# Mutating a minibinder against a YbgC/FadM thioesterase

The target is a YbgC/FadM family acyl-CoA thioesterase from Sphingomonadales. Its site comprises a β-strand available for backbone pairing, a neighbouring helix and the loop before that helix.

Target sequence: MTDPVPNDPDRPYAGRIVDNEHRFAVRVYYEDTDAGGVVYHARYLAFFERARSDMLALVGADHIATLATEGSAYVVSEAELKYRRPARLGEALLVVSTVERIRGAGVVVHQRVMRDDDVVVEGRVTVVFVGPDGRPRRQPEAWITAFKALSGGAEARR

Starting binder, 90 residues: MSAEEILRRFGAEPFELVEVEEDVDEAGLEALAEFLAHLPPRRAEAVVAPGQRIKAELPGNTIFLYAEGDDLVAEVRNATGRARRRYRRR

The predicted pose of the binder on its target:
């Protein structure tokens, strides 16, 4: 596996790929939490989304340029989340993502929010590449190839 | 804002609440309202498309958010029962 690239403190944080897992750290801030300092359940969807966007950038899948030039983008078609433990204000979390299944227009991404060795939330998110008309489109072949490198890996616990 | 008010106003523009089924304890309604109130905006829009769905298994409650035709349906289930809200586009 390639060595991780150190983050520049004056640039937005970027995650890293270790073996076939994408890893993206998140700090819990006040905006993520209720009055008792517990992360709102729906906020984990945002943590997952940021991780997936970072993963696309790291593998060279320039989805932002594709949206601007072609109007094509990934949309979430399904998300199944299982909440195992709460997370609290100030905690450091790690979003671990792998590609579970690749189809012509879609990808199933397995994602976990980890606190140390504990799973906080586990999810399976199905995303579909769609054109400006909202209809599914085949993902660029280079992107499918890149996702295969993330799909042969261990389950979140392996 | 109360759970009832949050649930009544969810998805306002372009949605309006058109049906209510409510056979769940207050904790269930609060869980559903809290979930909907803190959805990232893009997540809510993504769920509205036909065939899209979210299932969130929380401690003690399971939340479903899905489309039926042009409607968005939000549902919570727990040991005491279930509640559903149907929001129609426009």
């Amino acid at each position: 596996m390639t060595d991780p690239v150190p983050n520049d403190p004056d640039r937005p944080y970027a995650g890293r790929i270790v073996d076939n897992e994408h890893r993206f750290a998140v700090r819990v801030y006040y905006e993520d939490t209720d009055a008792g300092g517990v992360v709102y359940h729906a906020r984990y969807l945002a943590f997952f989304e940021r991780a997936r966007s970072d993963m696309l950038a790291l593998v060279g899948a320039d989805h932002i340029a594709t949206l601007a030039t072609e109007g094509s983008a990934y949309v979430v078609s399904e998300a199944e989340l299982k909440y195992r433990r709460p997370a609290r204000l100030g905690e450091a979390l790690l979003v671990v993502s792998t590609v579970e299944r690749i189809r012509g227009a879609g990808v199933v991404v397995h994602q976990r929010v980890m606190r140390d060795d504990d799973v906080v939330v586990e999810g399976r998110v199905t995303v579909v590449f769609v054109g400006p008309d909202g209809r599914p489109r085949r993902q660029p072949e280079a992107w499918i190839t890149a996702f295969k490198a993330l799909s042969g890996g261990a389950e979140a616990r392996r | 804002m109360s759970a009832e008010e949050i649930l009544r106003r969810f998805g306002a523009e372009p949605f309006e609440l058109v049906e209510v089924e409510e056979d769940v304890d207050e904790a269930g309604l609060e869980a559903l309202a809290e979930f909907l109130a803190h959805l990232p905006p893009r997540r809510a829009e993504a769920v509205v498309a036909p065939g899209q769905r979210i299932k969130a298994e929380l401690p003690g409650n399971t939340i479903f958010l899905y489309a039926e035709g042009d409607d968005l349906v939000a549902e919570v289930r727990n040991a005491t029962g279930r509640a559903r809200r149907r929001y129609r586009r426009r």

The binder's second strand pairs with the target strand V75–Y83, while nearby binder side chains meet target Y40–A46. All structures are computed, and every outcome reflects an assessment of the predicted interface rather than a measurement. Each round mutates the parent, the best design so far.

## Round 1: E34N, I54V and P59L

Binder E34, in the second helix, rests against target Y40. Strand residue I54 grazes target L45 and A79, and loop residue P59 grazes target H41 and Y83. If these mutations are applied, predicted binding falls sharply. No reliable pose emerges, and the loss cannot be assigned to one mutation.

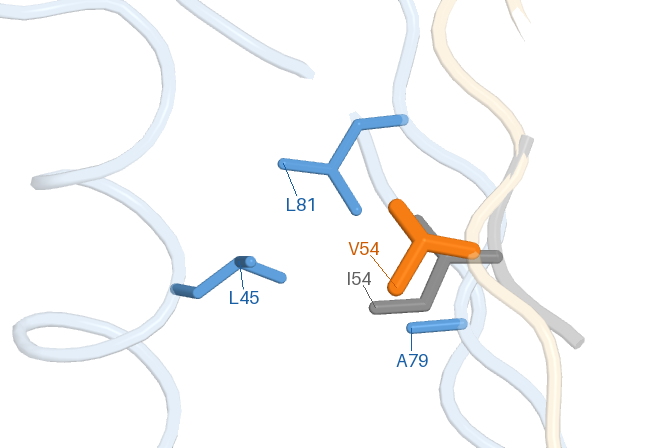
I54V near target L45, A79 and L81, with the old side chain gray, the new one orange and target residues blue. Dashes in these pictures mark polar contacts in a single prediction; the text counts only contacts that most of the models share.

## Round 2: P40R

Binder P40 sits in a loop against target L45 and A46. After P40R, the modelled interface is plausibly as stable as before, and the parent stays. The arginine gives up that packing and approaches the like-charged target R43, while binder H38 gains a hydrogen bond to target Y40, which may compensate.

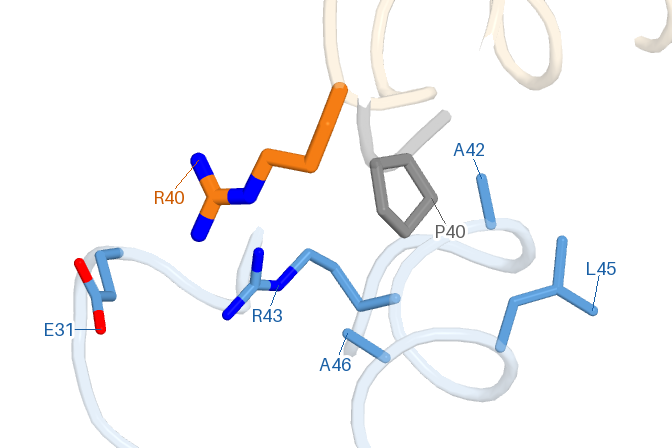
P40R near target R43, L45 and A46.

## Round 3: L58I

Binder L58, in the second strand, lies against target H41 and Y83. Judged against the parent, the variant's predicted hold is neither firmer nor looser, so L58I is not kept. Isoleucine, similar in size and equally nonpolar, touches both rings. Binder E34 gains a hydrogen bond to the target H41 backbone and binder P59 meets target Y83, without evident benefit.

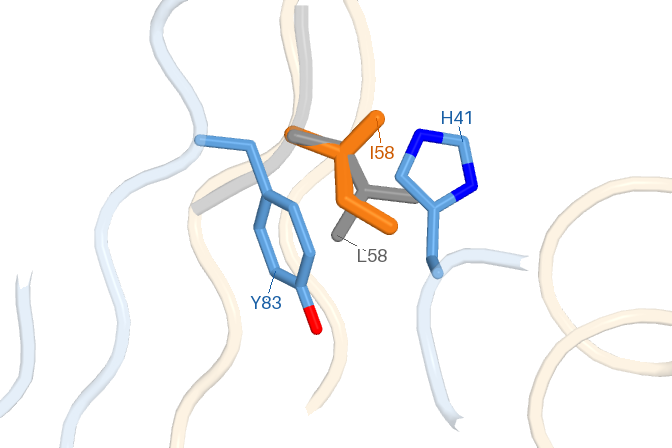
L58I beside target H41 and Y83.

## Round 4: A46I, I54L and P59A

Binder A46, in the third helix, has no consistent target contact, while I54 and P59 touch the target only lightly. With these mutations, the binder is expected to bind far less avidly. It cannot be placed with confidence. Altered internal packing or a looser loop could be responsible, but the effects are not separated.

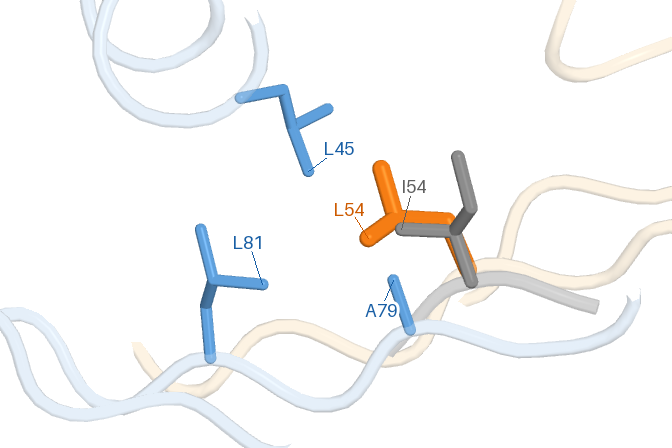
I54L near target L45, A79 and L81.

## Round 5: L58R

Arginine replaces the binder leucine that contacts target H41 and Y83. The computed verdict is much worse binding. The variant has no dependable pose, possibly because a long, charged side chain fits poorly against rings that accommodate a compact nonpolar one.

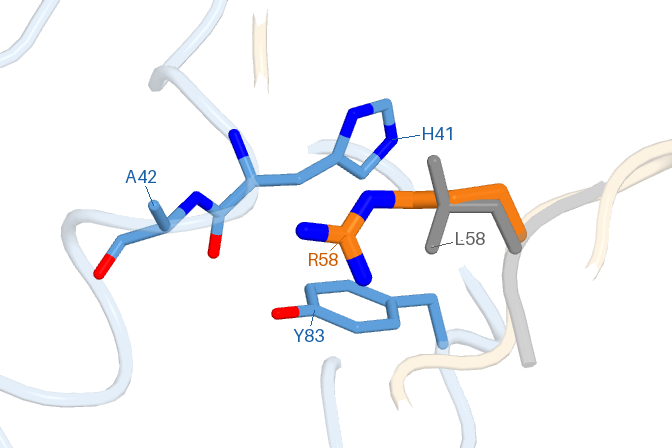
The L58R variant laid onto the parent's pose, with target H41, A42 and Y83.

## Round 6: L58Y

The same binder leucine, against target H41 and Y83, becomes tyrosine. The predicted consequence is greatly weakened binding. Placement is again uncertain. Together with the arginine result, this suggests that position 58 has little tolerance for added bulk or polarity.

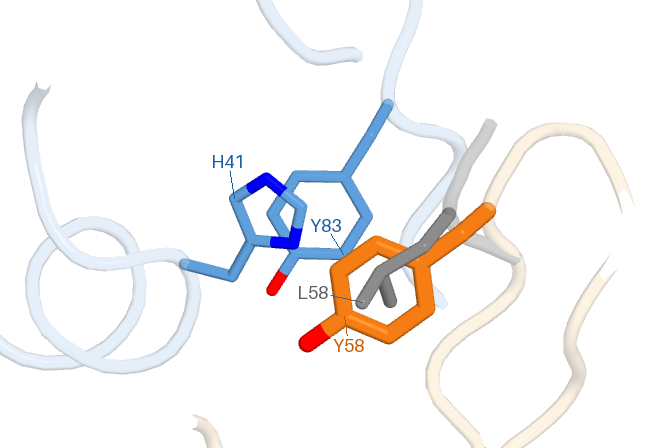
L58Y beside target H41 and Y83.

## Round 7: E34R, I54L and K55D

Binder E34 contacts target Y40, and I54 skims target L45 and A79. Binder K55 forms backbone hydrogen bonds with target A79 and L81 and lies against target E80. If all three change, predicted binding drops steeply, leaving no trustworthy pose. Aspartate is a poor strand former and could repel target E80, although its effect is not isolated.

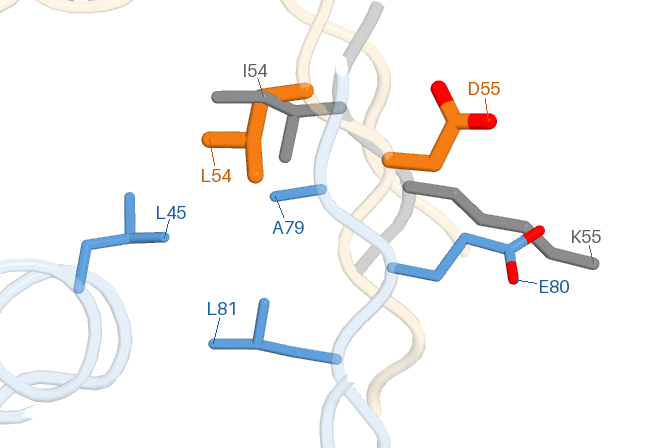
K55D and I54L near target L45, A79, E80 and L81.

## Round 8: G51K

Binder G51, in the loop before the second strand, brushes target S77. After G51K, the modelled interface is plausibly more stable, and this variant becomes the parent.

The lysine also only brushes S77. Elsewhere, binder H38 gains a hydrogen bond to target Y40 and binder P50 settles on target V75, while binder Q52 and R53 lose packing against target S77 and E78, respectively. The benefit is probably indirect, as replacing flexible glycine may restrict the loop's shape.

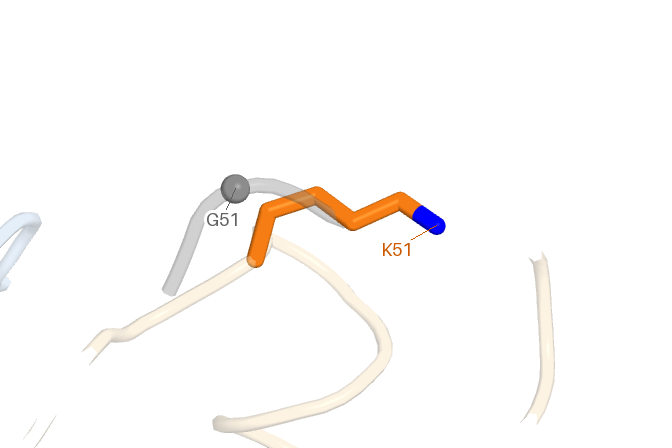
G51K, with the old binder laid onto the new pose and no target residue close enough to draw.

## Round 9: E22D, E34S and P50H

Binder E22, in the first strand, has no lasting target contact. E34 lies against target Y40, and P50, ending the third helix, against target V75. Compared with the parent, the variant's predicted hold is firmer, and all three mutations carry forward.

Binder D22 stays out of contact, S34 only grazes target Y40, and H50 maintains the packing on target V75. Binder R43 also comes near the like-charged target R52. These contacts do not explain the gain.

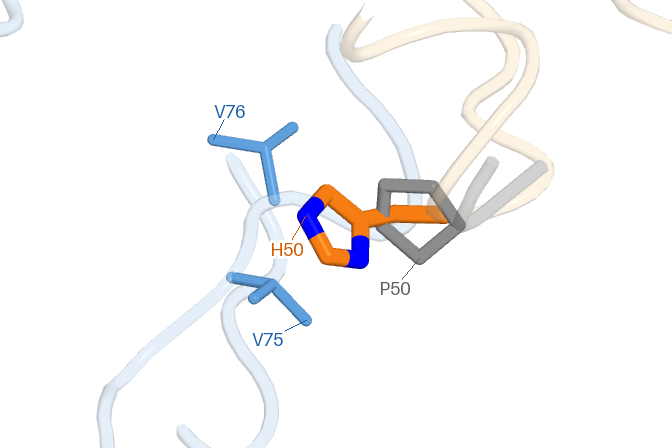
P50H near target V75 and V76.

## Round 10: H38Y, Q52R and A56V

Binder H38, in the second helix, touches and hydrogen-bonds to target Y40. Loop residue Q52 contacts target V76 and bonds to its backbone, and strand residue A56 meets target Y83. With these mutations, the binder is predicted to bind far less avidly.

The pose shifts. Binder Y38 touches target Y40 without the hydrogen bond, binder R52 and V56 merely skim target S77 and L81, and binder P40 leaves target L45 and A46. All three replacements are larger, so crowding may displace the binder.

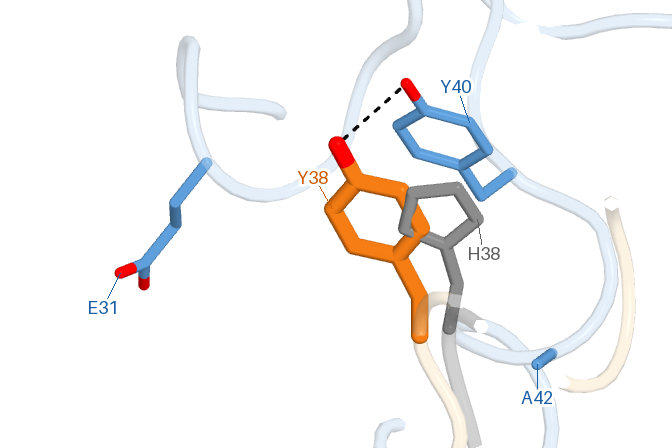
H38Y near target E31, Y40 and A42.

## Round 11: E13D

Binder E13 occupies a loop with no regular target contact. The computed verdict is steady binding, and the parent is retained. Aspartate keeps the charge and likewise makes no contact, which probably accounts for the result.

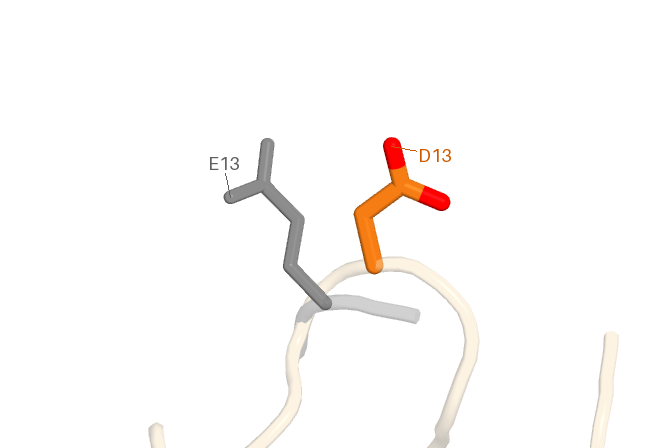
E13D, with no target residue close enough to draw.

## Round 12: F64E

Binder F64, in the third strand, has no persistent target contact. The predicted consequence of F64E is preserved binding, and the mutation is not adopted. Glutamate also stays off the interface, which may be why such a large chemical change matters so little.

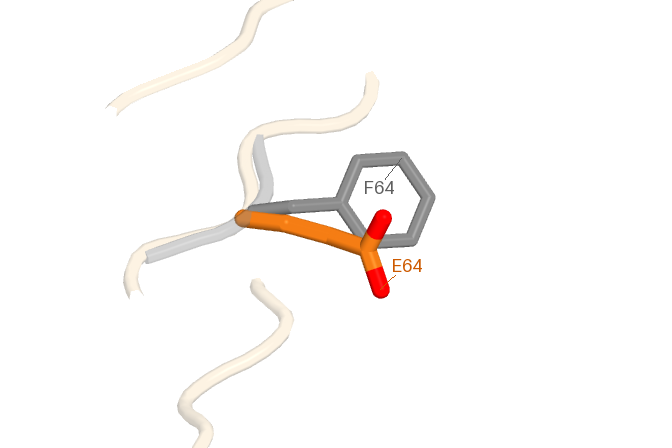
F64E, with no target residue within drawing range.

## Round 13: P14H, R43Q and V47I

Binder R43, in the third helix, forms a salt bridge with target E49 but lies near target R52. Binder P14, in a loop, and V47, in the third helix, lack regular target contacts. If these mutations are applied, predicted binding goes up, giving a new parent.

Binder Q43 only grazes target L45, and H14 and I47 remain out of contact. Relieving repulsion may outweigh losing the salt bridge, though either accompanying mutation could contribute through the binder's fold.

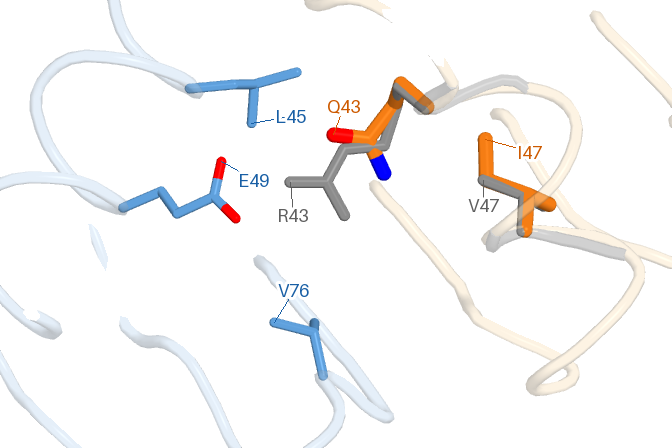
R43Q and V47I with target L45, E49 and V76.

## Round 14: Q43W, Q52M and I54L

Binder Q43 skims target L45, Q52 touches and hydrogen-bonds to target V76, and I54 grazes target L45 and A79. After these mutations, the modelled interface is plausibly as stable as before, so the parent stands.

Binder W43 lies against target L45 and hydrogen-bonds to target E49, while L54 meets target L45 and A79 more fully. Binder M52 still touches target V76 but loses the hydrogen bond, perhaps cancelling those gains. Leucine at 54 is thus tolerated here, which cautions against blaming it alone for rounds 4 and 7.

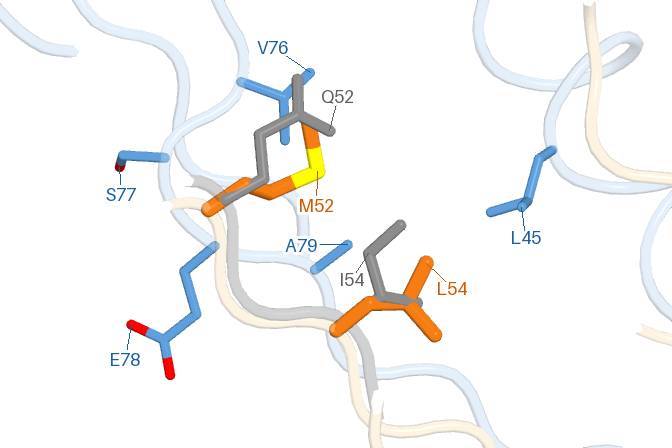
Q52M and I54L near target L45, V76 and A79.

## Round 15: L58P

Proline replaces binder L58, which rests on target H41 and Y83. Judged against the parent, the predicted hold is neither firmer nor looser, and L58P is not kept. Proline is compact and nonpolar and retains both contacts. It often disrupts strands, but may be tolerated because the backbone pairing with the target ends at binder E57.

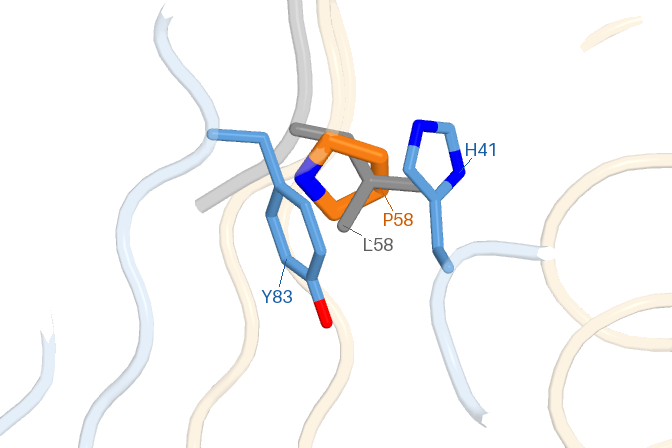
L58P beside target H41 and Y83.

## The final design and the target's preferences

The best design comes from round 13 and carries P14H, E22D, E34S, R43Q, V47I, P50H and G51K. Its interface is confidently modelled, and its predicted binding is far better than the starting binder's.

Final sequence: MSAEEILRRFGAEHFELVEVEDDVDEAGLEALASFLAHLPPRQAEAIVAHKQRIKAELPGNTIFLYAEGDDLVAEVRNATGRARRRYRRR

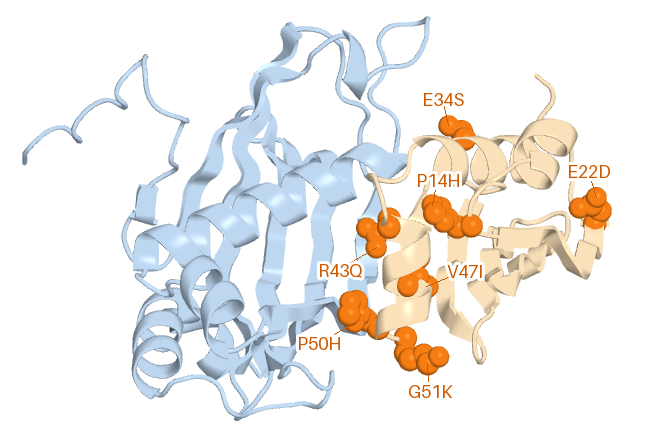
The final complex, with the target pale blue, the binder pale orange and side chains that differ from the start as orange spheres.

The predictions favor a binder strand whose residues 53, 55 and 57 pair through their backbone with target S77, A79, L81 and Y83, with lysine at 55 forming a salt bridge to target E80. Alongside it, binder H50 covers target V75, and Q52 hydrogen-bonds to the target V76 backbone. Nonpolar binder F35 and P40 cover target H41, A42, L45 and A46, while binder H38 offers target Y40 both packing and a hydrogen bond.

They also favor a compact nonpolar residue at binder position 58, lysine over glycine at 51 and, less certainly, a neutral residue at 43. Arginine and tyrosine at 58 are best avoided. On the weaker evidence of combined mutations, so are aspartate at 55 and simultaneous enlargement of binder positions 38, 52 and 56.